Computational design of a nanobody against a Sorangium cellulosum DUF306 protein

Target, a DUF306 domain-containing protein from Sorangium cellulosum (possibly one domain of it): MLALLLAIPCYGVPVTASEHDRLASNRLAGTQWVLVSFVEGTTESALPQGTNSTLKFSAGEPPLASGHAGCNWYHGSYRVERDRLSFGPIATTRMACLSEATAQHEPRYLRALETAGVFEVTPGRLTISYGEGRGVLVFRRA

Starting nanobody, numbered sequentially rather than by an antibody scheme: QVQLVESGGGLVQAGGSLRLSCAASGSIEDVILEGWYRQAPGKQRELVAAIVGGRIKIYADSVKGRFTLSRDNAKNTVYLQMNSLKPEDTAVYYCNVKLDGRYWGQGTQVTVSS

This is the structural model for those sequences.
């Protein structure tokens, strides 16, 4: 039995196509973003003045997303499969927003994340389609 | 800085077609939104069609099925093909690009006669 070690080449087990696709497709890990456009249908929403909505993807395990939604901080798990992005349940802090604009923006932003689907990322831009194509979030790199 | 050069407007009979062009000078690699707005007399400027986040095409309900966006990346140009034109499409059409700010073309008049 040990004599076969000289006749059997030591090969790594190849990564399957599914595992390769999963590993290659987490291009969001370690990135940070600032929301710059929020579109629903053909309406581009005004973003609140004096605050930002931000989105950070952890590089580690578990894969956690976090950020500022306008006046509250949020976090949840995230999953990337090829060009699709999804978030687990999102938890928030519970501060009252100082402006009506921010108070209206924050829940819409978080609901958009909860319905995230197809995404595209470049060195400077992240685009997330949400609501099964009803809208789009566009981010600049932080 | 980005400069936008529009062309293709004019006068056309109802049921006719026009093709608008918007050529961008300068870098728009990470464009947030690019497309067309229009403003008829006495009305607010409205979005007609746009490419959002470099990929997602959106259209106003009033033009869906009649207008088609396309992009020539090599020429840095966005086209709006307008078919089955109606008098209510009469407006000044503006090219718009959103990057670190908004850039607007000068506008081109489209007039659709009955």
């Amino acid at each position: 039995m040990l004599a076969l070690l000289l006749a059997i080449p030591c090969y790594g087990v190849p990564v399957t196509a599914s595992e390769h696709d999963r590993l290659a497709s987490n291009r969001l890990a370690g990135t940070q973003w600032v929301l710059v456009s929020f579109v629903e249908g053909t309406t581009e929403s005004a973003l609140p003045q004096g605050t930002n909505s931000t989105l950070k993807f952890s590089a580690g395990e578990p894969p956690l997303a976090s950020g500022h939604a306008g006046c509250n901080w949020y976090h949840g798990s995230y999953r990337v499969e090829r060009d699709r992005l999804s978030f687990g349940p999102i938890a928030t802090t519970r501060m009252a927003c100082l402006s009506e604009a921010t108070a209206q923006h924050e829940p819409r932003y978080l609901r958009a994340l909860e319905t995230a689907g197809v995404f595209e990322v470049t060195p400077g831009r992240l685009t997330i389609s949400y609501g099964e194509g009803r809208g789009v979030l566009v981010f600049r790199r932080a | 800085q980005v400069q936008l050069v529009e062309s293709g407007g004019g006068l056309v009979q109802a049921g006719g077609s026009l093709r608008l062009s918007c050529a961008a000078s300068g870098s728009i690699e990470d464009v947030i939104l690019e497309g067309w707005y229009r403003q008829a007399p006495g009305k607010q400027r409205e979005l007609v069609a746009a490419i959002v986040g470099g990929r997602i095409k959106i259209y106003a309900d009033s033009v869906k099925g009649r207008f088609t966006l396309s992009r020539d990346n090599a020429k840095n140009t966005v086209y709006l093909q307008m078919n089955s034109l109606k008098p209510e499409d009469t407006a000044v059409y503006y090219c718009n690009v959103k990057l670190d700010g908004r850039y607007w073309g000068q506008g081109t008049q489209v007039t659709v006669s009955s």

All structures and binding outcomes described here were computed, not measured.

Design 1 swapped binder glutamate 29 to lysine, leucine 33 to tyrosine, leucine 99 to serine and arginine 102 to histidine. Arg102 had formed a salt bridge with target Glu44, which Leu33 grazed; the other two had no stable contact. Predicted binding was greatly reduced, and the starting nanobody remained the parent. No reliable pose emerged, perhaps partly because mostly neutral histidine substitutes poorly in a salt bridge.

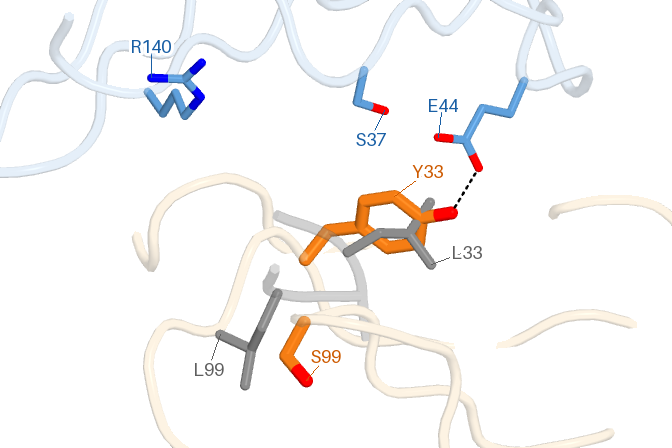
Leucine 33 to tyrosine and leucine 99 to serine near target Ser37, Glu44 and Arg140, with old side chains gray, new ones orange and target residues blue. Throughout, dashed lines are the polar contacts of just the one model drawn; the text counts only contacts that most of the models share.

Design 2 swapped isoleucine 32 to methionine, leucine 33 to isoleucine and isoleucine 58 to alanine. Ile32 had rested on target Val36 and Val138, while Leu33 grazed target Glu44 and Ile58 grazed target Val39, Gly41 and Thr42. The design outperformed the parent in silico and replaced it. Met32 kept both valine contacts and reached target Arg125 and Arg140, suggesting that a longer, flexible chain filled this patch better. Ile33 settled against target Glu44 and Ala58 against target Gly41. Binder Arg55 gained a salt bridge to target Asp83, although hydrogen bonds to target Val36 and Thr127 were lost elsewhere.

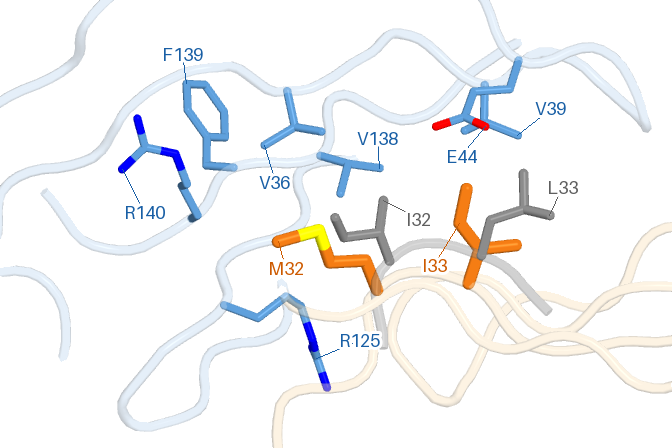
Isoleucine 32 to methionine and leucine 33 to isoleucine near target Val36, Glu44, Arg125, Val138 and Arg140.

Design 3 swapped aspartate 30 to glutamate, isoleucine 56 to threonine, alanine 58 to serine and tyrosine 59 to histidine. On the target, Asp30 had hydrogen-bonded to Thr122 and the Gly124 backbone, Ala58 had contacted Gly41, Ile56 had brushed Ser129 and Val136, and Tyr59 had brushed Thr42. Predicted binding was sharply reduced. Glu30 kept the hydrogen bonds but no longer lay against target Gly124, and binder Arg71 approached target Arg125. Looser packing and charge repulsion may have outweighed a new hydrogen bond from Ser58 to the target Gly41 backbone.

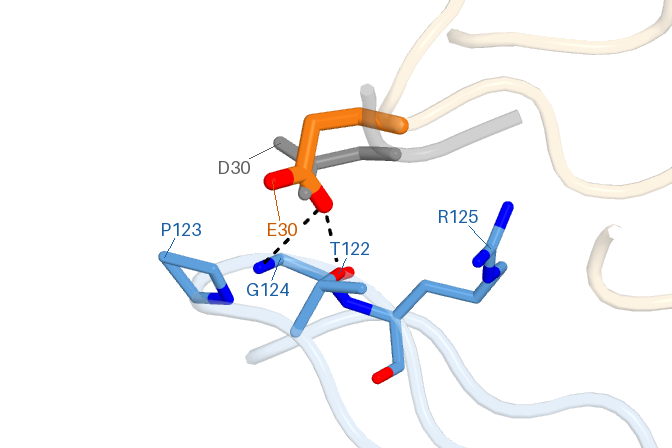
Aspartate 30 to glutamate near target Thr122, Gly124 and Arg125.

Design 4 swapped aspartate 30 to glutamine, methionine 32 back to isoleucine and lysine 98 to valine. Asp30 had bonded to target Thr122 and Gly124, Met32 had covered the patch around target Val138, and Lys98 had paired with target Glu44. It substantially underperformed in silico. The complex could not be modelled confidently; removing a salt bridge and shortening residue 32 were plausible contributors.

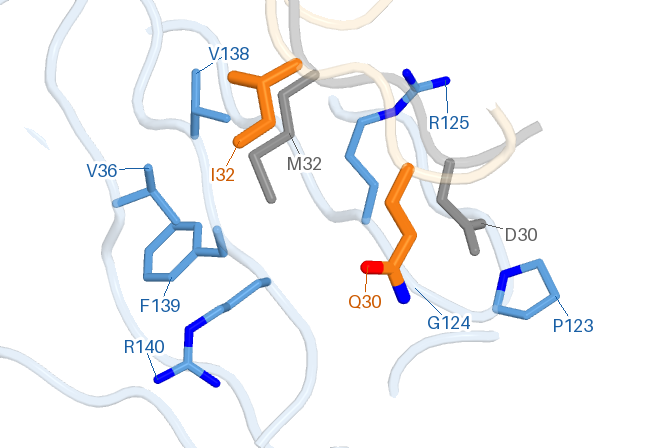
Methionine 32 to isoleucine and aspartate 30 to glutamine near target Val36, Gly124 and Val138.

Design 5 swapped glutamate 29 to arginine, methionine 32 to tyrosine, glycine 54 to alanine and alanine 58 to glycine. These residues had touched, respectively, target Pro123, the Val138 patch, Arg125 (lightly) and Gly41. Predicted binding was much reduced. Tyr32 hydrogen-bonded to target Glu44 but gave up target Val36 and Arg140, while Ala54 met target Glu120. Target Arg125 traded its bonds to the binder backbone at Val31 and Gly53 for one at Leu99, suggesting an unfavorable rearrangement of the loops.

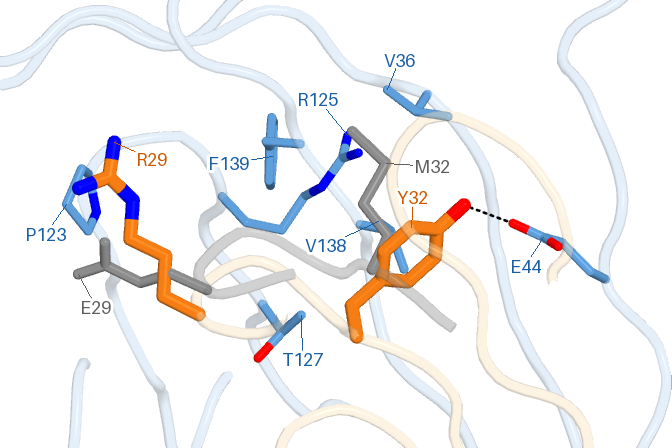
Methionine 32 to tyrosine and glutamate 29 to arginine near target Glu44, Pro123 and Arg125.

Design 6 swapped glutamate 29 and aspartate 30 to tryptophan, isoleucine 33 to histidine and arginine 55 to lysine. The acidic pair had engaged the target's Thr122–Gly124 turn, Ile33 had contacted target Glu44, and Arg55 had bridged target Asp83 and Glu120. In silico, the design underperformed by a wide margin. Its placement was uncertain, possibly because two bulky rings could not fit against the turn.

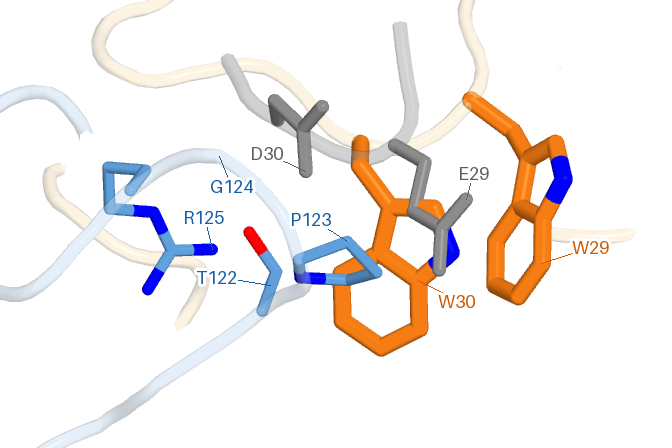
Aspartate 30 and glutamate 29 to tryptophan, overlaid on the parent's pose near target Thr122, Pro123 and Gly124.

Design 7 swapped valine 31 to glutamine, glycine 54 to glutamate, isoleucine 56 to phenylalanine and lysine 57 to leucine. The Val31 backbone had bonded to target Arg125, which Gly54 grazed; Ile56 had brushed target Ser129 and Val136, and Lys57 had no steady partner. Predicted binding was improved, making this the parent. Glu54 formed a salt bridge with target Arg125 and a backbone hydrogen bond to target Glu120, and Phe56 lay against target Val136. Charge pairing and a broader hydrophobic surface probably helped, since Gln31 only retained the backbone bond and Leu57 stayed unengaged.

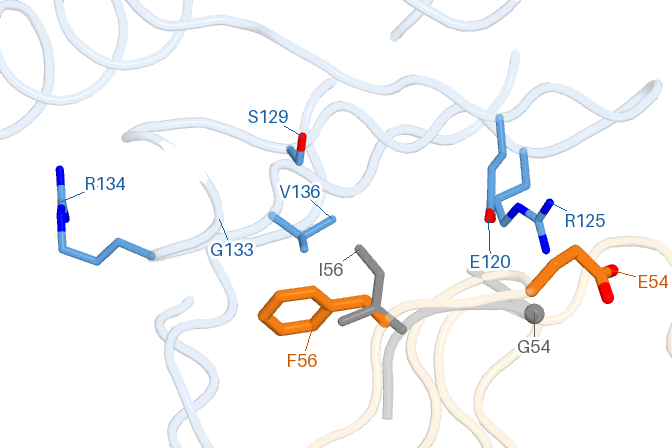
Isoleucine 56 to phenylalanine and glycine 54 to glutamate near target Glu120, Arg125 and Val136.

Design 8 swapped glutamate 29 to lysine, valine 52 to phenylalanine, glycine 53 to leucine and arginine 55 to lysine. Glu29 had contacted target Pro123, Val52 target Val39 and Val136, and Arg55 target Asp83 and Glu120; Gly53 had skimmed target Glu120, Arg125 and Thr127. Predicted binding was greatly reduced. No dependable pose resulted, and crowding at positions 52 and 53 was one possible cause.

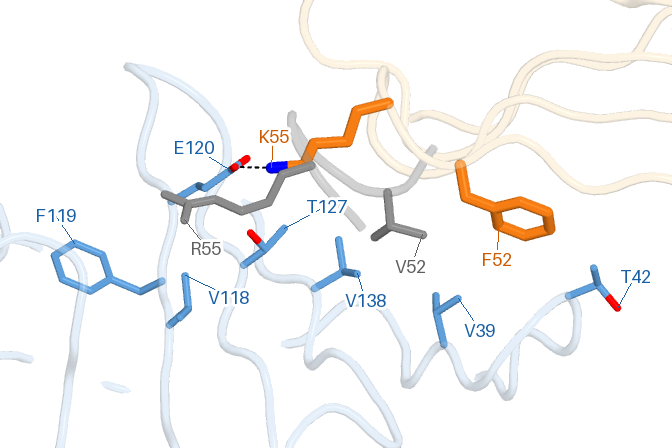
Valine 52 to phenylalanine and arginine 55 to lysine near target Val39, Val118 and Glu120.

Design 9 swapped methionine 32 to histidine, glutamate 54 to lysine and lysine 98 to tyrosine. Met32 had occupied the target's Val138 patch, while Glu54 and Lys98 had paired with target Arg125 and Glu44. The design markedly underperformed in silico. Its contacts were unresolved, but losing both charge pairs and adding polarity beside the target's valines probably hurt.

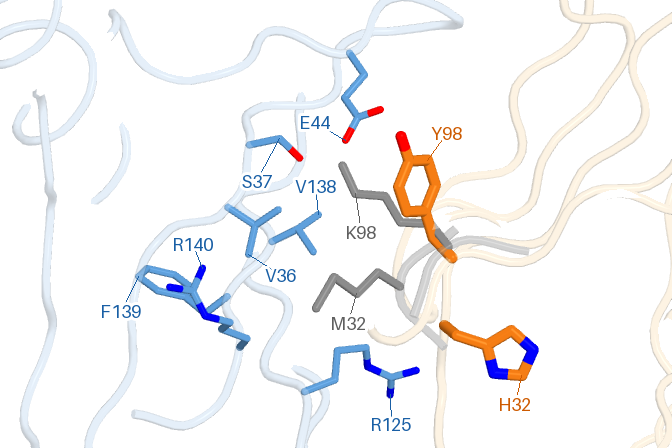
Methionine 32 to histidine and lysine 98 to tyrosine, overlaid on the parent's pose near target Val36, Glu44 and Val138.

Design 10 swapped isoleucine 33 to valine, arginine 55 to glutamine and tyrosine 59 to phenylalanine. Ile33 had rested on target Glu44, Arg55 had bridged target Asp83 and Glu120, and Tyr59 had grazed target Thr42. Predicted binding was strongly reduced, with no trustworthy pose. Because the other swaps were conservative, the lost charge at position 55 was the likeliest cause, though it was not isolated.

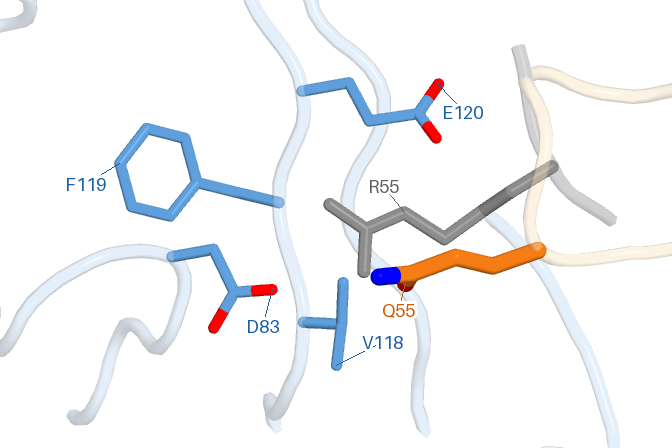
Arginine 55 to glutamine, overlaid on the parent's pose near target Asp83 and Glu120.

Design 11 swapped isoleucine 28 to leucine, valine 52 to isoleucine, glutamate 54 to histidine and aspartate 100 to glycine. Val52 had contacted target Val39 and Val136, and Glu54 target Glu120 and Arg125; the others had no steady partners. It outperformed the parent in silico and was carried forward. Ile52 met the same valines, perhaps filling the space more fully, and binder Phe56 gained target Thr127. His54 kept only the backbone bond to target Glu120, while binder Arg55 released that glutamate but retained target Asp83. Neither lost salt bridge therefore appeared essential, and the contacts only partly explained the gain.

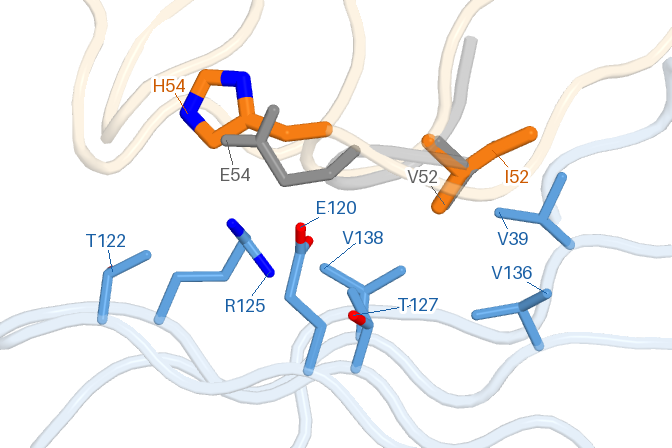
Valine 52 to isoleucine and glutamate 54 to histidine near target Val39, Glu120 and Val136.

Design 12 swapped aspartate 30 to isoleucine, isoleucine 52 to alanine and alanine 58 to valine. Asp30 had bonded to target Thr122 and Gly124, Ile52 had covered target Val39 and Val136, and Ala58 had skimmed target Gly41 and Thr42. Predicted binding was sharply reduced. The binder could not be placed reliably, plausibly because isoleucine's side chain cannot hydrogen-bond and alanine covers little hydrophobic surface.

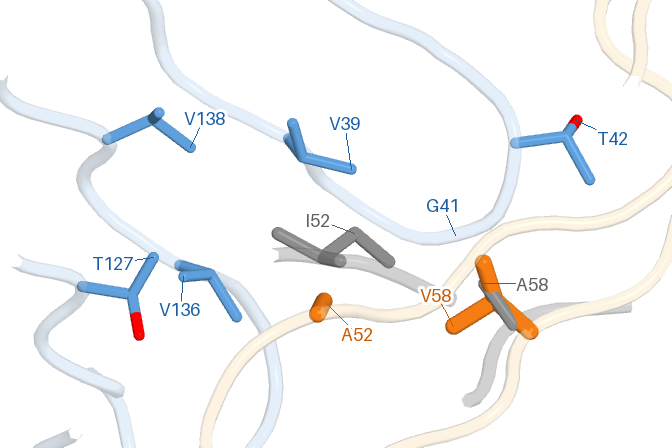
Isoleucine 52 to alanine and alanine 58 to valine near target Val39, Gly41 and Val136.

Design 13 swapped glutamate 29 to phenylalanine, glutamine 31 to valine, histidine 54 to aspartate and phenylalanine 56 to isoleucine. The first three had engaged target Pro123, Arg125 and Glu120, respectively, and Phe56 had spanned target Val118, Thr127, Ser129 and Val136. The design underperformed heavily in silico and had no well-defined pose. Losing the ring at 56 may have mattered; negative charge at 54 was a weaker explanation, since glutamate had been tolerated there.

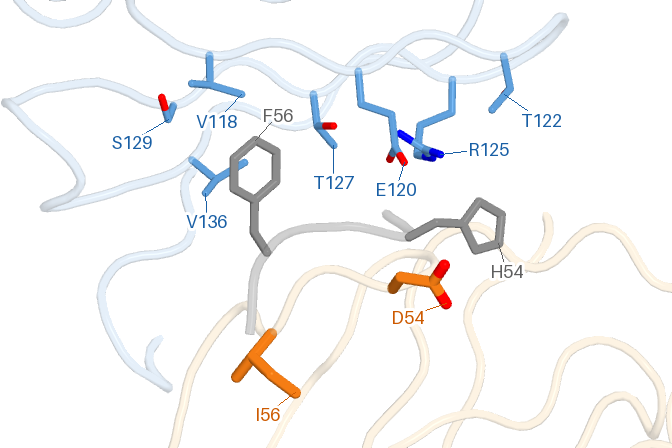
Phenylalanine 56 to isoleucine and histidine 54 to aspartate, overlaid on the parent's pose near target Glu120, Thr127 and Val136.

Design 14 swapped aspartate 30 and histidine 54 to glutamine, arginine 55 to asparagine and alanine 58 to proline. Their target partners had been, in order, the Thr122–Gly124 turn, Glu120, Asp83 with Val118, and, marginally, Gly41 with Thr42. Predicted binding was much reduced. No pose was reliable, but the missing salt bridge to target Asp83 and backbone strain from proline were possible reasons.

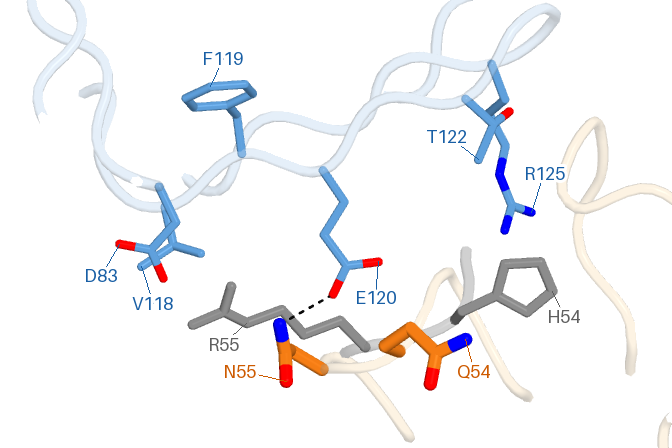
Arginine 55 to asparagine and histidine 54 to glutamine near target Asp83, Val118 and Glu120.

Design 15 swapped aspartate 30 to glycine, glycine 53 to leucine and arginine 55 to tyrosine. Asp30 had held the same target turn, Gly53 had skimmed target Glu120, Arg125 and Thr127, and Arg55 had paired with target Asp83. In silico, it greatly underperformed the parent. Its orientation was uncertain, perhaps because two polar anchors were removed while bulk was added close to the target.

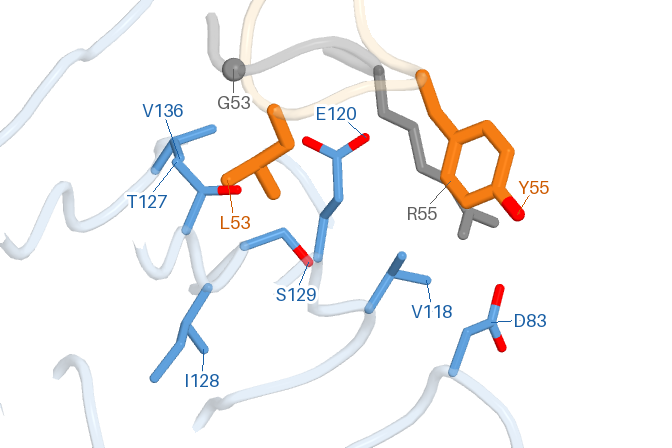
Arginine 55 to tyrosine and glycine 53 to leucine, overlaid on the parent's pose near target Asp83, Glu120 and Thr127.

Design 16 swapped methionine 32 to tyrosine, isoleucine 52 to phenylalanine and glycine 53 to valine. Met32 had filled the target's Val138 patch, Ile52 had covered target Val39 and Val136, and Gly53 had lain beside target Thr127. Predicted binding was strongly reduced. Val53 took over the valine contacts of residue 52, Phe52 shifted toward target Thr42, and Tyr32 again bonded to target Glu44 while losing target Arg140. The added bulk probably displaced the loop, as binder His54 and Arg55 lost their bonds to target Glu120 and Asp83.

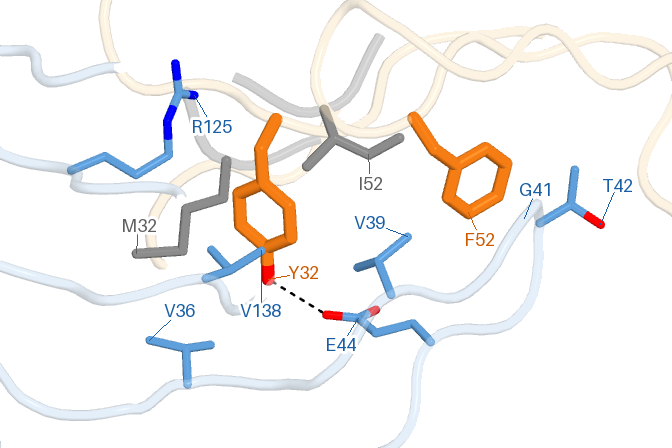
Methionine 32 to tyrosine and isoleucine 52 to phenylalanine near target Val39, Thr42 and Glu44.

Design 11 was the best overall. It combined the swaps of designs 2, 7 and 11, had a confidently modelled interface and far outperformed the starting nanobody in silico.

Final sequence: QVQLVESGGGLVQAGGSLRLSCAASGSLEDQMIEGWYRQAPGKQRELVAAIIGHRFLAYADSVKGRFTLSRDNAKNTVYLQMNSLKPEDTAVYYCNVKLGGRYWGQGTQVTVSS

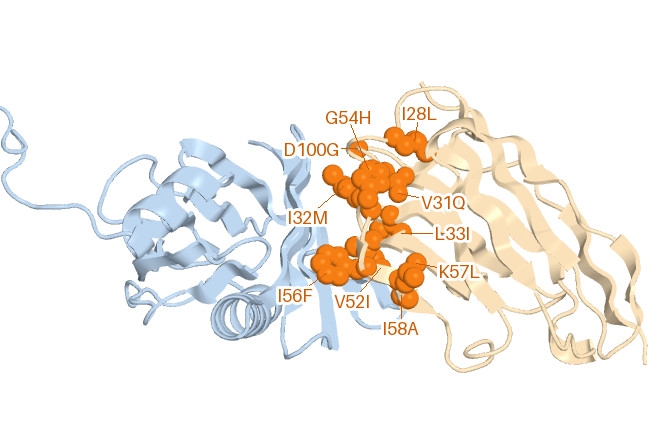
The final complex, with the target pale blue, the binder pale orange and side chains that differ from the start as orange spheres.

The predictions favored hydrophobic coverage of the target's strands, flanked by polar anchors, although swaps always came in groups and individual roles remained inferences. The preferred binder had flexible Met32 over target Val36 and Val138, aliphatic Ile52 on target Val39 and Val136, and aromatic Phe56 across target Val118, Thr127, Ser129 and Val136. Its anchors were short, acidic Asp30 at the target's Thr122–Gly124 turn, long, basic Arg55 at target Asp83, and Lys98 and Arg102 at target Glu44. Binder positions 31 and 54 bonded through their backbones and accepted more than one side chain. The predictions disfavored designs that replaced an anchor or binder Glu29, put rings at 32 or 52, shrank 52 to alanine, or enlarged binder Gly53. Even the charge-preserving swaps of aspartate 30 to glutamate and arginine 55 to lysine appeared only in designs with greatly reduced predicted binding.